The target was a bacterial acyl carrier protein: MDRNDVSSTVFECLAAVLEIDASTISESQRFAEDLDADSIALVEFVFDLEEQFRKSAGDFAVNDDDLAELKTVGSVVDYVHAALSK

The starting binder was this nanobody, numbered sequentially along the chain: QVQLVESGGGLVQTGGSLRLSCAASGRTFDIYAMGWFRQAPGKEREFVSSILRFSPLPFYANSVKGRFTISRDNAKNTVYLQMNSLKAEDTAVYYCAALAAVYDSGGRRSPAYYWGQGTQVTVSS

Structure prediction before any mutation:
């Protein structure tokens, strides 16, 4: 998947979990400071991402040790894109 | 499969402090996040604070930032909420919550949510 397709899916999943409009999301936003996303919402978001990208890429999963790297929306897009490019 | 038990609530005057604890038991190795929500009479339950199991990065509602501090002890499967500079609007039942993974036969995971019984915090002027 190219990065634009990854970004679109990430934005849609995040918007759904946070119950916000996807058009208000940008890659520079931080989950805690800018989006007020809590840790429970963040884990739910990651589990939803796994479901969505598994449909496109087979057995996609986010490593538990990598969850701490989820500081900004763009970092998640980069993480998923890198994982899917293997 | 997970039980959550809160403690530390009580009556305190404005400006005072309380420390809440939430101990998890059961299948605790599947827990990915724990946190606190609160519900005042006649209001909907609202987010207060949460923390991931694998990260020290805490999350706070704007109304409590700078006054409340969440911390965790993974060895005891316990999270704490230190509440300082308490205000009348902090009066609520405080619930501990956890998000855990449930795995299907194919190894796919989905969230399961667990809630404690709640502990009353009352801030009087």
């Amino acid at each position: 998947m190219d990065r634009n397709d990854v970004s679109s899916t990430v934005f849609e999943c995040l918007a759904a979990v946070l119950e916000i409009d996807a058009s208000t999301i940008s890659e520079s936003q931080r989950f805690a400071e800018d989006l007020d996303a809590d840790s429970i919402a963040l884990v739910e978001f990651v589990f939803d991402l796994e479901e969505q990208f598994r449909k496109s890429a087979g057995d996609f999963a986010v490593n538990d040790d990598d969850l701490a790297e989820l500081k900004t929306v763009g970092s998640v897009v980069d993480y998923v894109h890198a994982a899917l490019s293997k | 499969q997970v039980q959550l038990v809160e403690s530390g609530g009580g009556l305190v005057q404005t400006g005072g402090s309380l420390r809440l604890s939430c101990a998890a038991s059961g299948r605790t190795f599947d827990i990915y996040a724990m946190g606190w929500f609160r519900q005042a009479p006649g209001k909907e339950r609202e987010f207060v604070s949460s923390i991931l199991r694998f990260s020290p990065l805490p999350f706070y509602a704007n109304s409590v930032k700078g006054r409340f501090t969440i911390s965790r002890d993974n060895a005891k499967n316990t999270v704490y909420l230190q509440m300082n500079s308490l205000k009348a609007e902090d009066t609520a039942v405080y619930y501990c919550a956890a998000l855990a993974a449930v795995y299907d036969s194919g190894g796919r995971r989905s969230p399961a949510y667990y809630w404690g019984q709640g502990t009353q915090v009352t801030v009087s002027s």

All structures and effects on binding below are computed best guesses, not measurements.

The first design was Tyr32Ile+Tyr113Asn. The binder's Tyr32, in CDR1, lay against target Val43, Phe47 and Leu67 and hydrogen-bonded to Asp64, while Tyr113, in CDR3, touched target Ile40 and hydrogen-bonded to Glu44. With this pair, the binder was expected to bind far less tightly. No reliable pose emerged. Losing both rings and their hydroxyls probably mattered, but the blame could not be divided, and the starting sequence remained the incumbent.

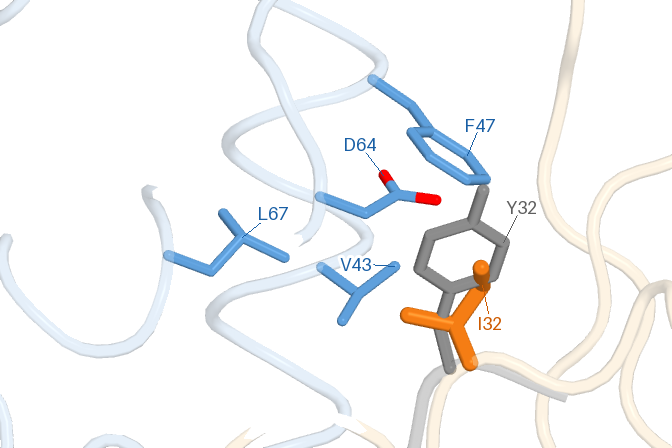
Tyr32Ile is shown with the old side chain in gray, the new one in orange, and target Val43, Phe47, Asp64 and Leu67 in blue. Dashes in these pictures mark polar contacts in a single prediction; some don't hold up in repeat predictions, and the text doesn't count them.

Arg109Lys changed a CDR3 arginine that rested on target Phe47, formed salt bridges with Glu50 and Asp64, and hydrogen-bonded to the Val62 backbone. Placed in the incumbent, it seemed highly unfavorable to predicted binding. The binder's placement became uncertain. Lysine keeps the charge, so the missing ingredient was probably arginine's flat guanidinium group, which donates hydrogen bonds in several directions.

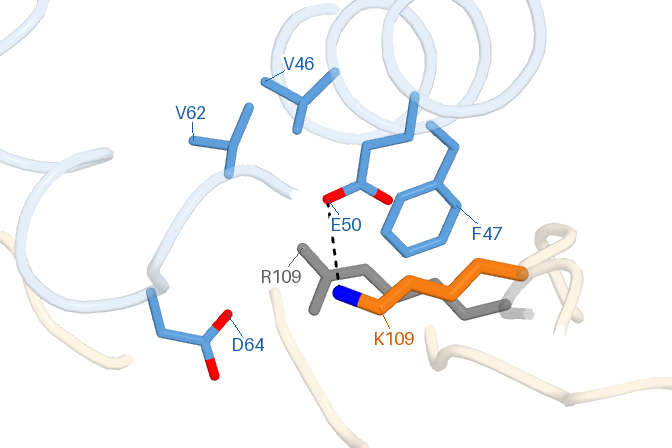
Arg109Lys is shown with target Phe47, Glu50, Val62 and Asp64.

Tyr32Val+Phe59Ile replaced the tyrosine bonded to target Asp64, along with a CDR2 phenylalanine that covered target Ala32, Ala37, Asp38, Ser39 and Leu42. The predicted effect on binding was detrimental. Both positions traded an aromatic ring for a smaller branched side chain, and without a trustworthy complex, neither could be singled out.

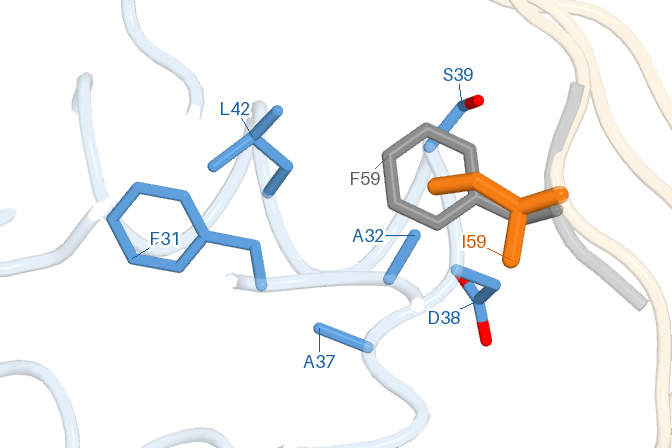
Phe59Ile is shown with target Ala32, Ala37, Asp38, Ser39 and Leu42.

Pro111Thr altered a CDR3 proline that sat against Phe47, on a target helix. With threonine there, the binder was expected to hold on much more weakly. No dependable binding mode was found. Proline both restrains the backbone and offers a nonpolar ring to an aromatic neighbor, and either role may have been missed.

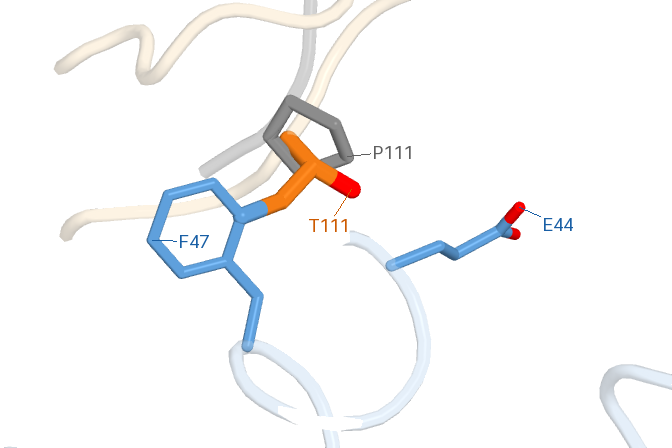
Pro111Thr appears beside target Glu44 and Phe47.

Phe59Val revisited the CDR2 ring that lay across target Ala32, Leu42 and the stretch from Ala37 to Ser39. This replacement appeared favorable to modelled binding, and the design became the incumbent. Val59 touched only Asp38, in a target loop. Fewer contacts do not in themselves explain a gain, though the ring may have been crowding that loop.

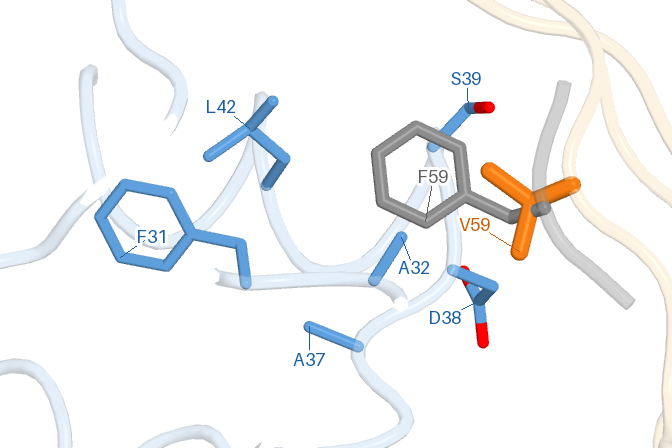
Phe59Val is shown with target Ala32, Ala37, Asp38, Ser39 and Leu42.

Arg108Tyr, made with Val59 in place, replaced a CDR3 arginine that touched target Arg54, positive charge beside positive charge. Its computed effect on binding was about neutral, and it was not kept. Tyr108 still leaned on target Arg54, now without the like charge. That repulsion may have cost little, as is common where water screens surface charges.

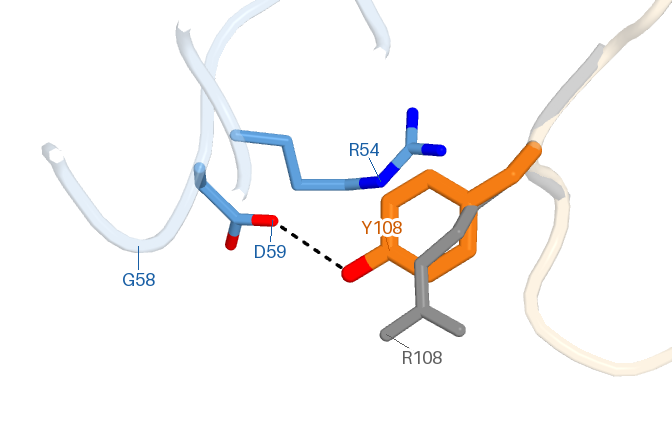
Arg108Tyr appears with target Arg54, Gly58 and Asp59.

Ile51Lys changed a CDR2 residue that reached the target through a hydrogen bond from its own backbone to Ser39. With lysine, the binder was expected to bind far less tightly. The complex could not be modelled with confidence. Lysine could make the same backbone bond, so the isoleucine side chain probably served within the nanobody, holding CDR2 in position.

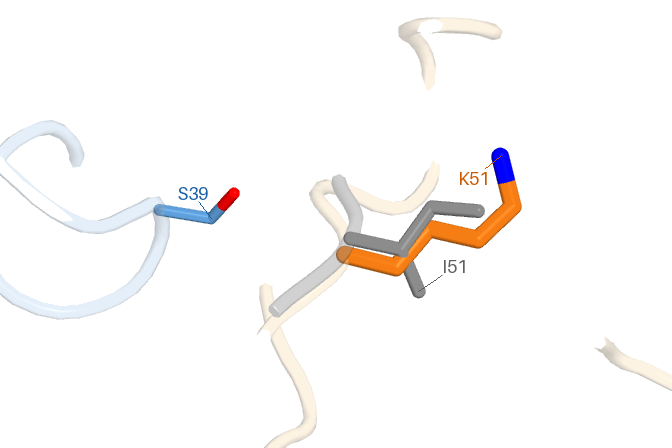
Ile51Lys is shown near target Ser39.

Pro111Ile returned to the proline lying on target Phe47. In the incumbent, it looked strongly unfavorable to predicted binding. As with threonine, no clear pose resulted. Since a nonpolar replacement also fared badly, proline's compact shape or its restraint of CDR3 probably counted for more than hydrophobicity alone.

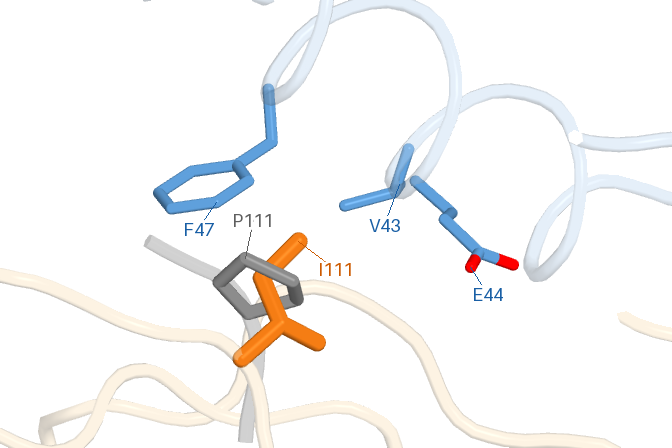
Pro111Ile is shown with target Val43, Glu44 and Phe47.

Tyr32His exchanged the CDR1 ring that contacted target Val43, Phe47, Asp64 and Leu67. The modelled effect on binding was severely detrimental. His32 still touched target Val43 and Phe47 and hydrogen-bonded to Asp64, but no longer packed against Asp64 or Leu67. The hydrogen bond was apparently not enough, and tyrosine's size and reach may have been needed to fill this patch.

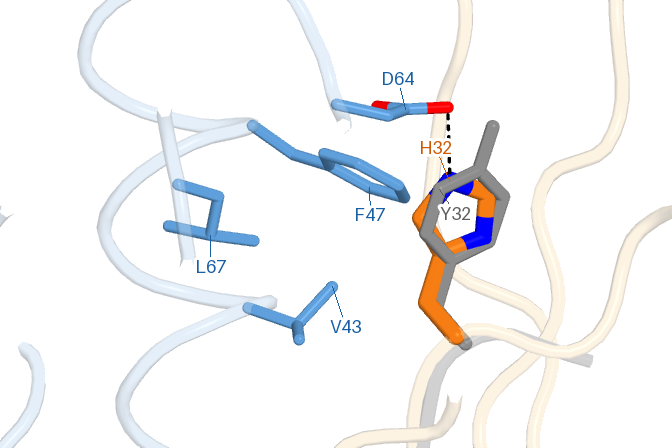
Tyr32His appears among target Val43, Phe47, Asp64 and Leu67.

Phe54Trp enlarged a CDR2 ring that, in the incumbent, rested on target Asp64. The binder was expected to bind less tightly as a result. Trp54 met target Val43, Leu67 and Ala68 instead, and binder Arg53 gained a salt bridge to target Asp64. These attractive-looking contacts did not explain the loss, although fitting the larger ring may have carried a cost.

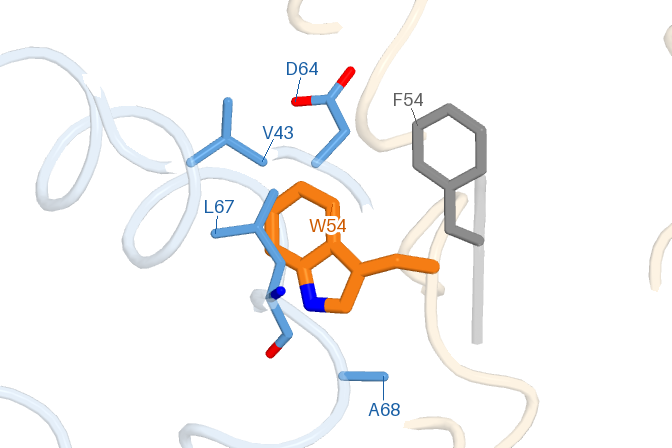
Phe54Trp is shown with target Val43, Asp64, Leu67 and Ala68.

Leu99Ile reshaped a CDR3 side chain lying along the target's helical face of Ile40, Val43, Glu44 and Phe47. It seemed favorable to predicted binding and joined Val59 in the incumbent. Ile99 kept target Ile40, Val43 and Glu44 but gave up Phe47. Isoleucine is the same size as leucine but branches nearer the backbone, which may have fitted the helix better or steadied the base of CDR3.

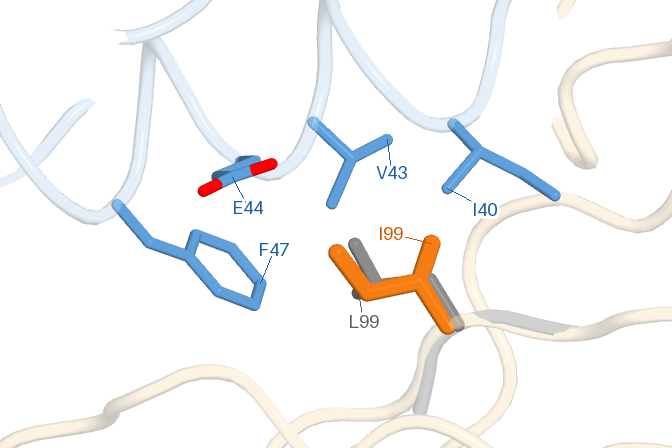
Leu99Ile is shown with target Ile40, Val43, Glu44 and Phe47.

Arg109Lys was then tried in this new background, where the arginine still engaged target Phe47, Glu50, Val62 and Asp64. The predicted effect on binding was again very detrimental. Lys109 retained target Phe47 and the Glu50 salt bridge, but lost Asp64 and the Val62 backbone. Nearby, binder Arg108 stopped packing against target Arg54 and paired with Glu51. This supported the idea that lysine could not span the partners that arginine tied together.

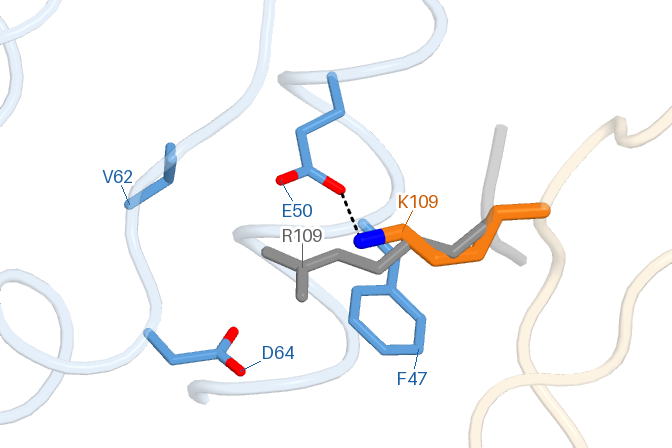
Arg109Lys appears with target Phe47, Glu50, Val62 and Asp64.

Tyr32Leu put an aliphatic side chain where tyrosine met target Val43, Phe47, Asp64 and Leu67. With leucine, the binder was expected to bind less tightly. Leu32 held on to target Val43 and Phe47 but lost Leu67 and Asp64, hydrogen bond included. The penalty was milder than with histidine, suggesting that nonpolar packing mattered considerably here and that tyrosine did best by combining it with a hydrogen bond.

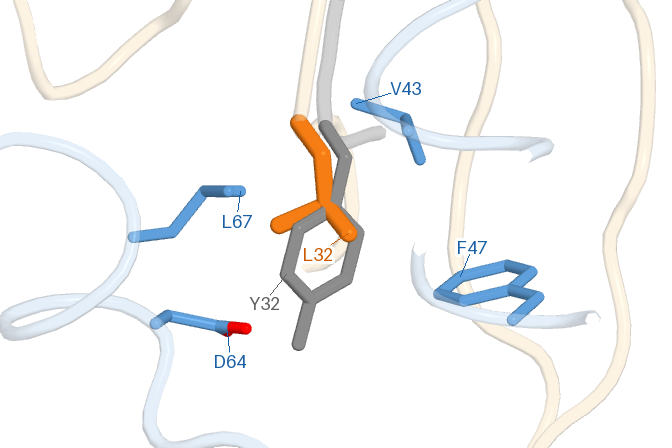
Tyr32Leu is shown with target Val43, Phe47, Asp64 and Leu67.

Ser50Gly+Ser55Phe changed two CDR2 serines. Ser50 hydrogen-bonded to both the backbone and side chain of target Ser39, whereas Ser55 only grazed target Ala68. Together they appeared highly unfavorable to computed binding. The pose was left unresolved. Glycine removed the bonding hydroxyl and phenylalanine added considerable bulk, so either could have been responsible.

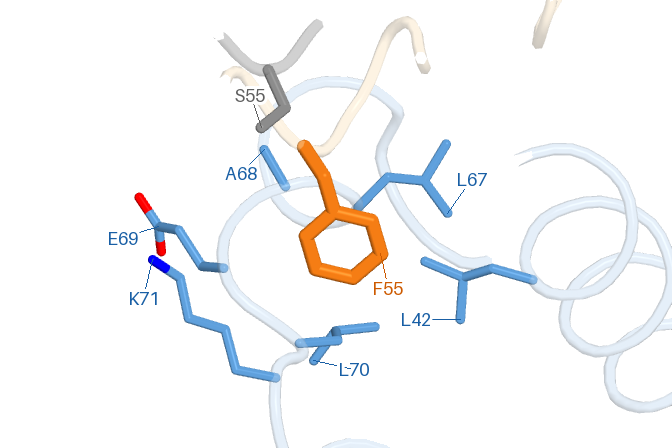
Ser55Phe is shown near target Leu67, Ala68 and Lys71, with the variant overlaid on the incumbent's pose.

Phe54Val shrank the CDR2 side chain resting on target Asp64. Its predicted effect on binding was roughly neutral, so Phe54 stayed. Val54 touched target Leu67 instead. Taken with the tryptophan design, this suggested that the position did not need an aromatic ring and tolerated losing volume better than gaining it.

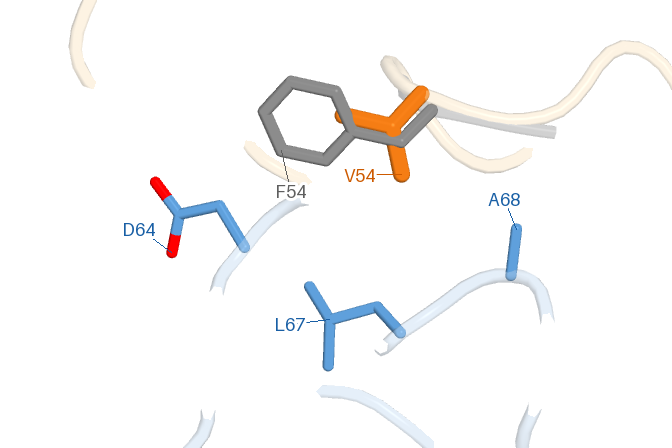
Phe54Val appears beside target Asp64, Leu67 and Ala68.

Ala101Leu lengthened a CDR3 residue whose methyl group touched target Phe47. With this replacement, the binder was expected to bind much less tightly. No convincing complex was obtained. Binder Tyr32, Arg109 and Pro111 also gathered around that target ring, so there was probably no room for leucine, however well its chemistry suited a phenylalanine.

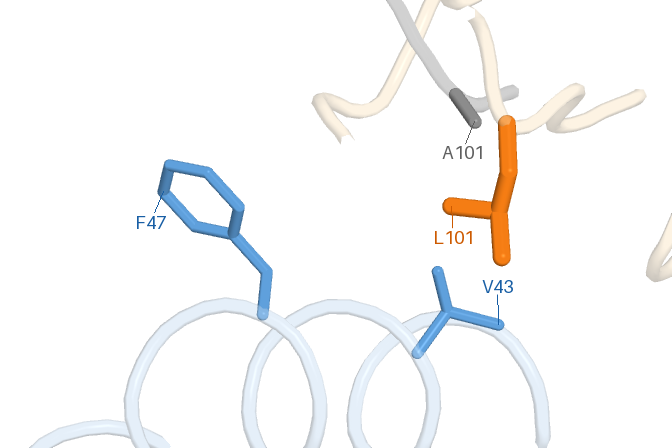
Ala101Leu is shown with target Val43 and Phe47.

Ser50Thr+Tyr113Trp enlarged both the serine bonded to target Ser39 and the tyrosine contacting target Ile40 and Glu44. In the incumbent, the pair seemed very unfavorable to modelled binding. The binder had no well-defined position on the target. Both new residues can still donate hydrogen bonds, so bulk or altered geometry at either site was a plausible cause.

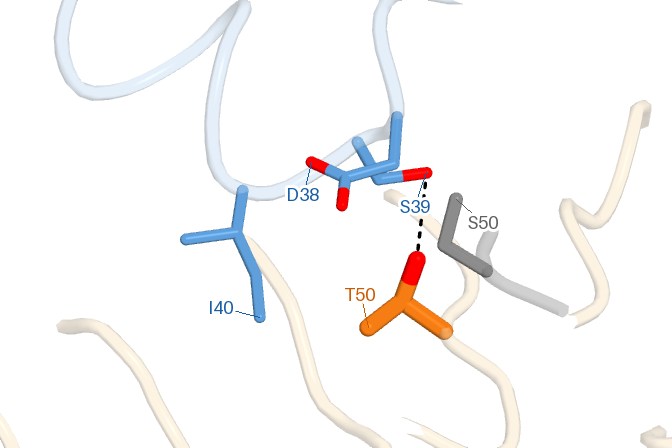
Ser50Thr is shown with target Asp38, Ser39 and Ile40.

Pro56Asp+Tyr113His changed a CDR2 proline with no consistent target contact, together with the tyrosine on target Ile40 and Glu44. The predicted effect on binding was favorable, and both replacements were carried forward. His113 kept the hydrogen bond to target Glu44 without tyrosine's packing, and Asp56 likewise found no stable partner on the target. A compact donor may have suited position 113, or aspartate may have adjusted CDR2, but the contacts did not settle which helped.

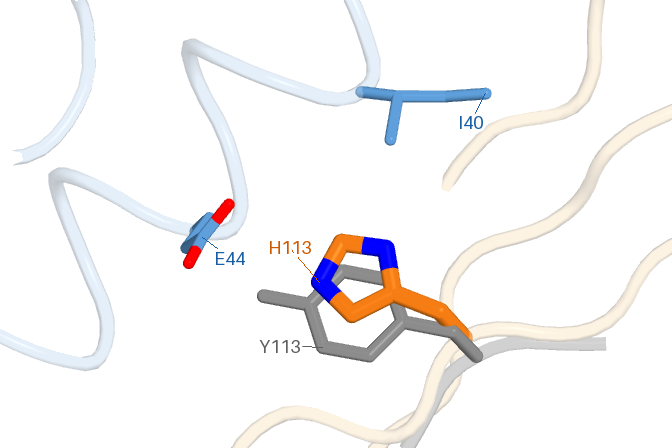
Tyr113His appears with target Ile40 and Glu44.

Ser50Tyr+Ala101Ser altered the small residues facing target Ser39 and Phe47, respectively. With both replaced, the binder was expected to bind far less tightly than the incumbent. Its pose could not be established. Tyrosine may have been too large for the close approach to target Ser39, or serine too polar beside Phe47, and neither was tested alone.

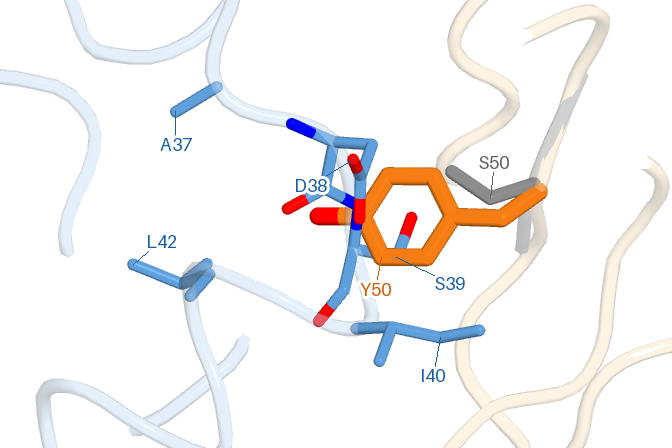
Ser50Tyr is shown near target Asp38, Ser39 and Ile40, with the variant overlaid on the incumbent's pose.

The best design overall was Pro56Asp+Phe59Val+Leu99Ile+Tyr113His, predicted to bind far better than the starting nanobody: QVQLVESGGGLVQTGGSLRLSCAASGRTFDIYAMGWFRQAPGKEREFVSSILRFSDLPVYANSVKGRFTISRDNAKNTVYLQMNSLKAEDTAVYYCAAIAAVYDSGGRRSPAHYWGQGTQVTVSS

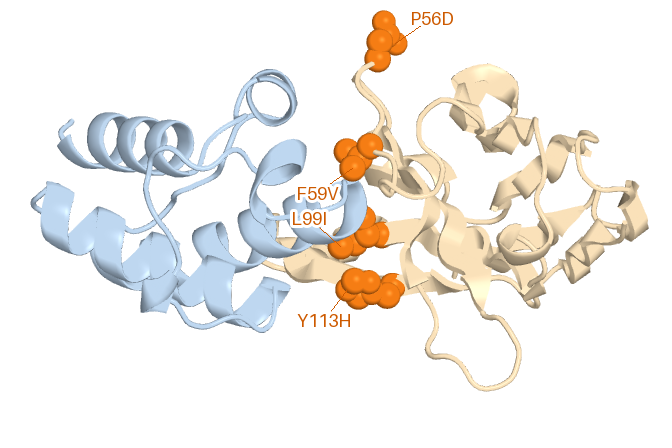
The whole final complex is shown with the target in pale blue, the binder in pale orange and the changed side chains as orange spheres.

For this target, the predictions favored a close fit around its Phe47 and the neighboring acidic residues. On the binder, that meant tyrosine at 32 to combine packing with a hydrogen bond to target Asp64, and arginine at 109 to link target Glu50, Asp64 and the Val62 backbone. A small alanine at 101 and a rigid proline at 111 completed the surface around the target ring. At target Ser39, the favored designs kept binder Ser50 and Ile51, although Ser50 was only ever replaced alongside another residue.

The predicted gains came without added bulk. They favored valine at 59, which ended up against target Ala32, and isoleucine at 99, against target Ile40, Val43 and Glu44. Histidine at 113, bonded to target Glu44, was favored as a pair with binder Asp56. Binder positions 54 and 108 had some latitude, accepting valine and tyrosine, respectively. The predictions argued against larger side chains at 54 and 101, lysine at 51, and treating similar residues as interchangeable at the key contacts, especially lysine for Arg109 or histidine for Tyr32.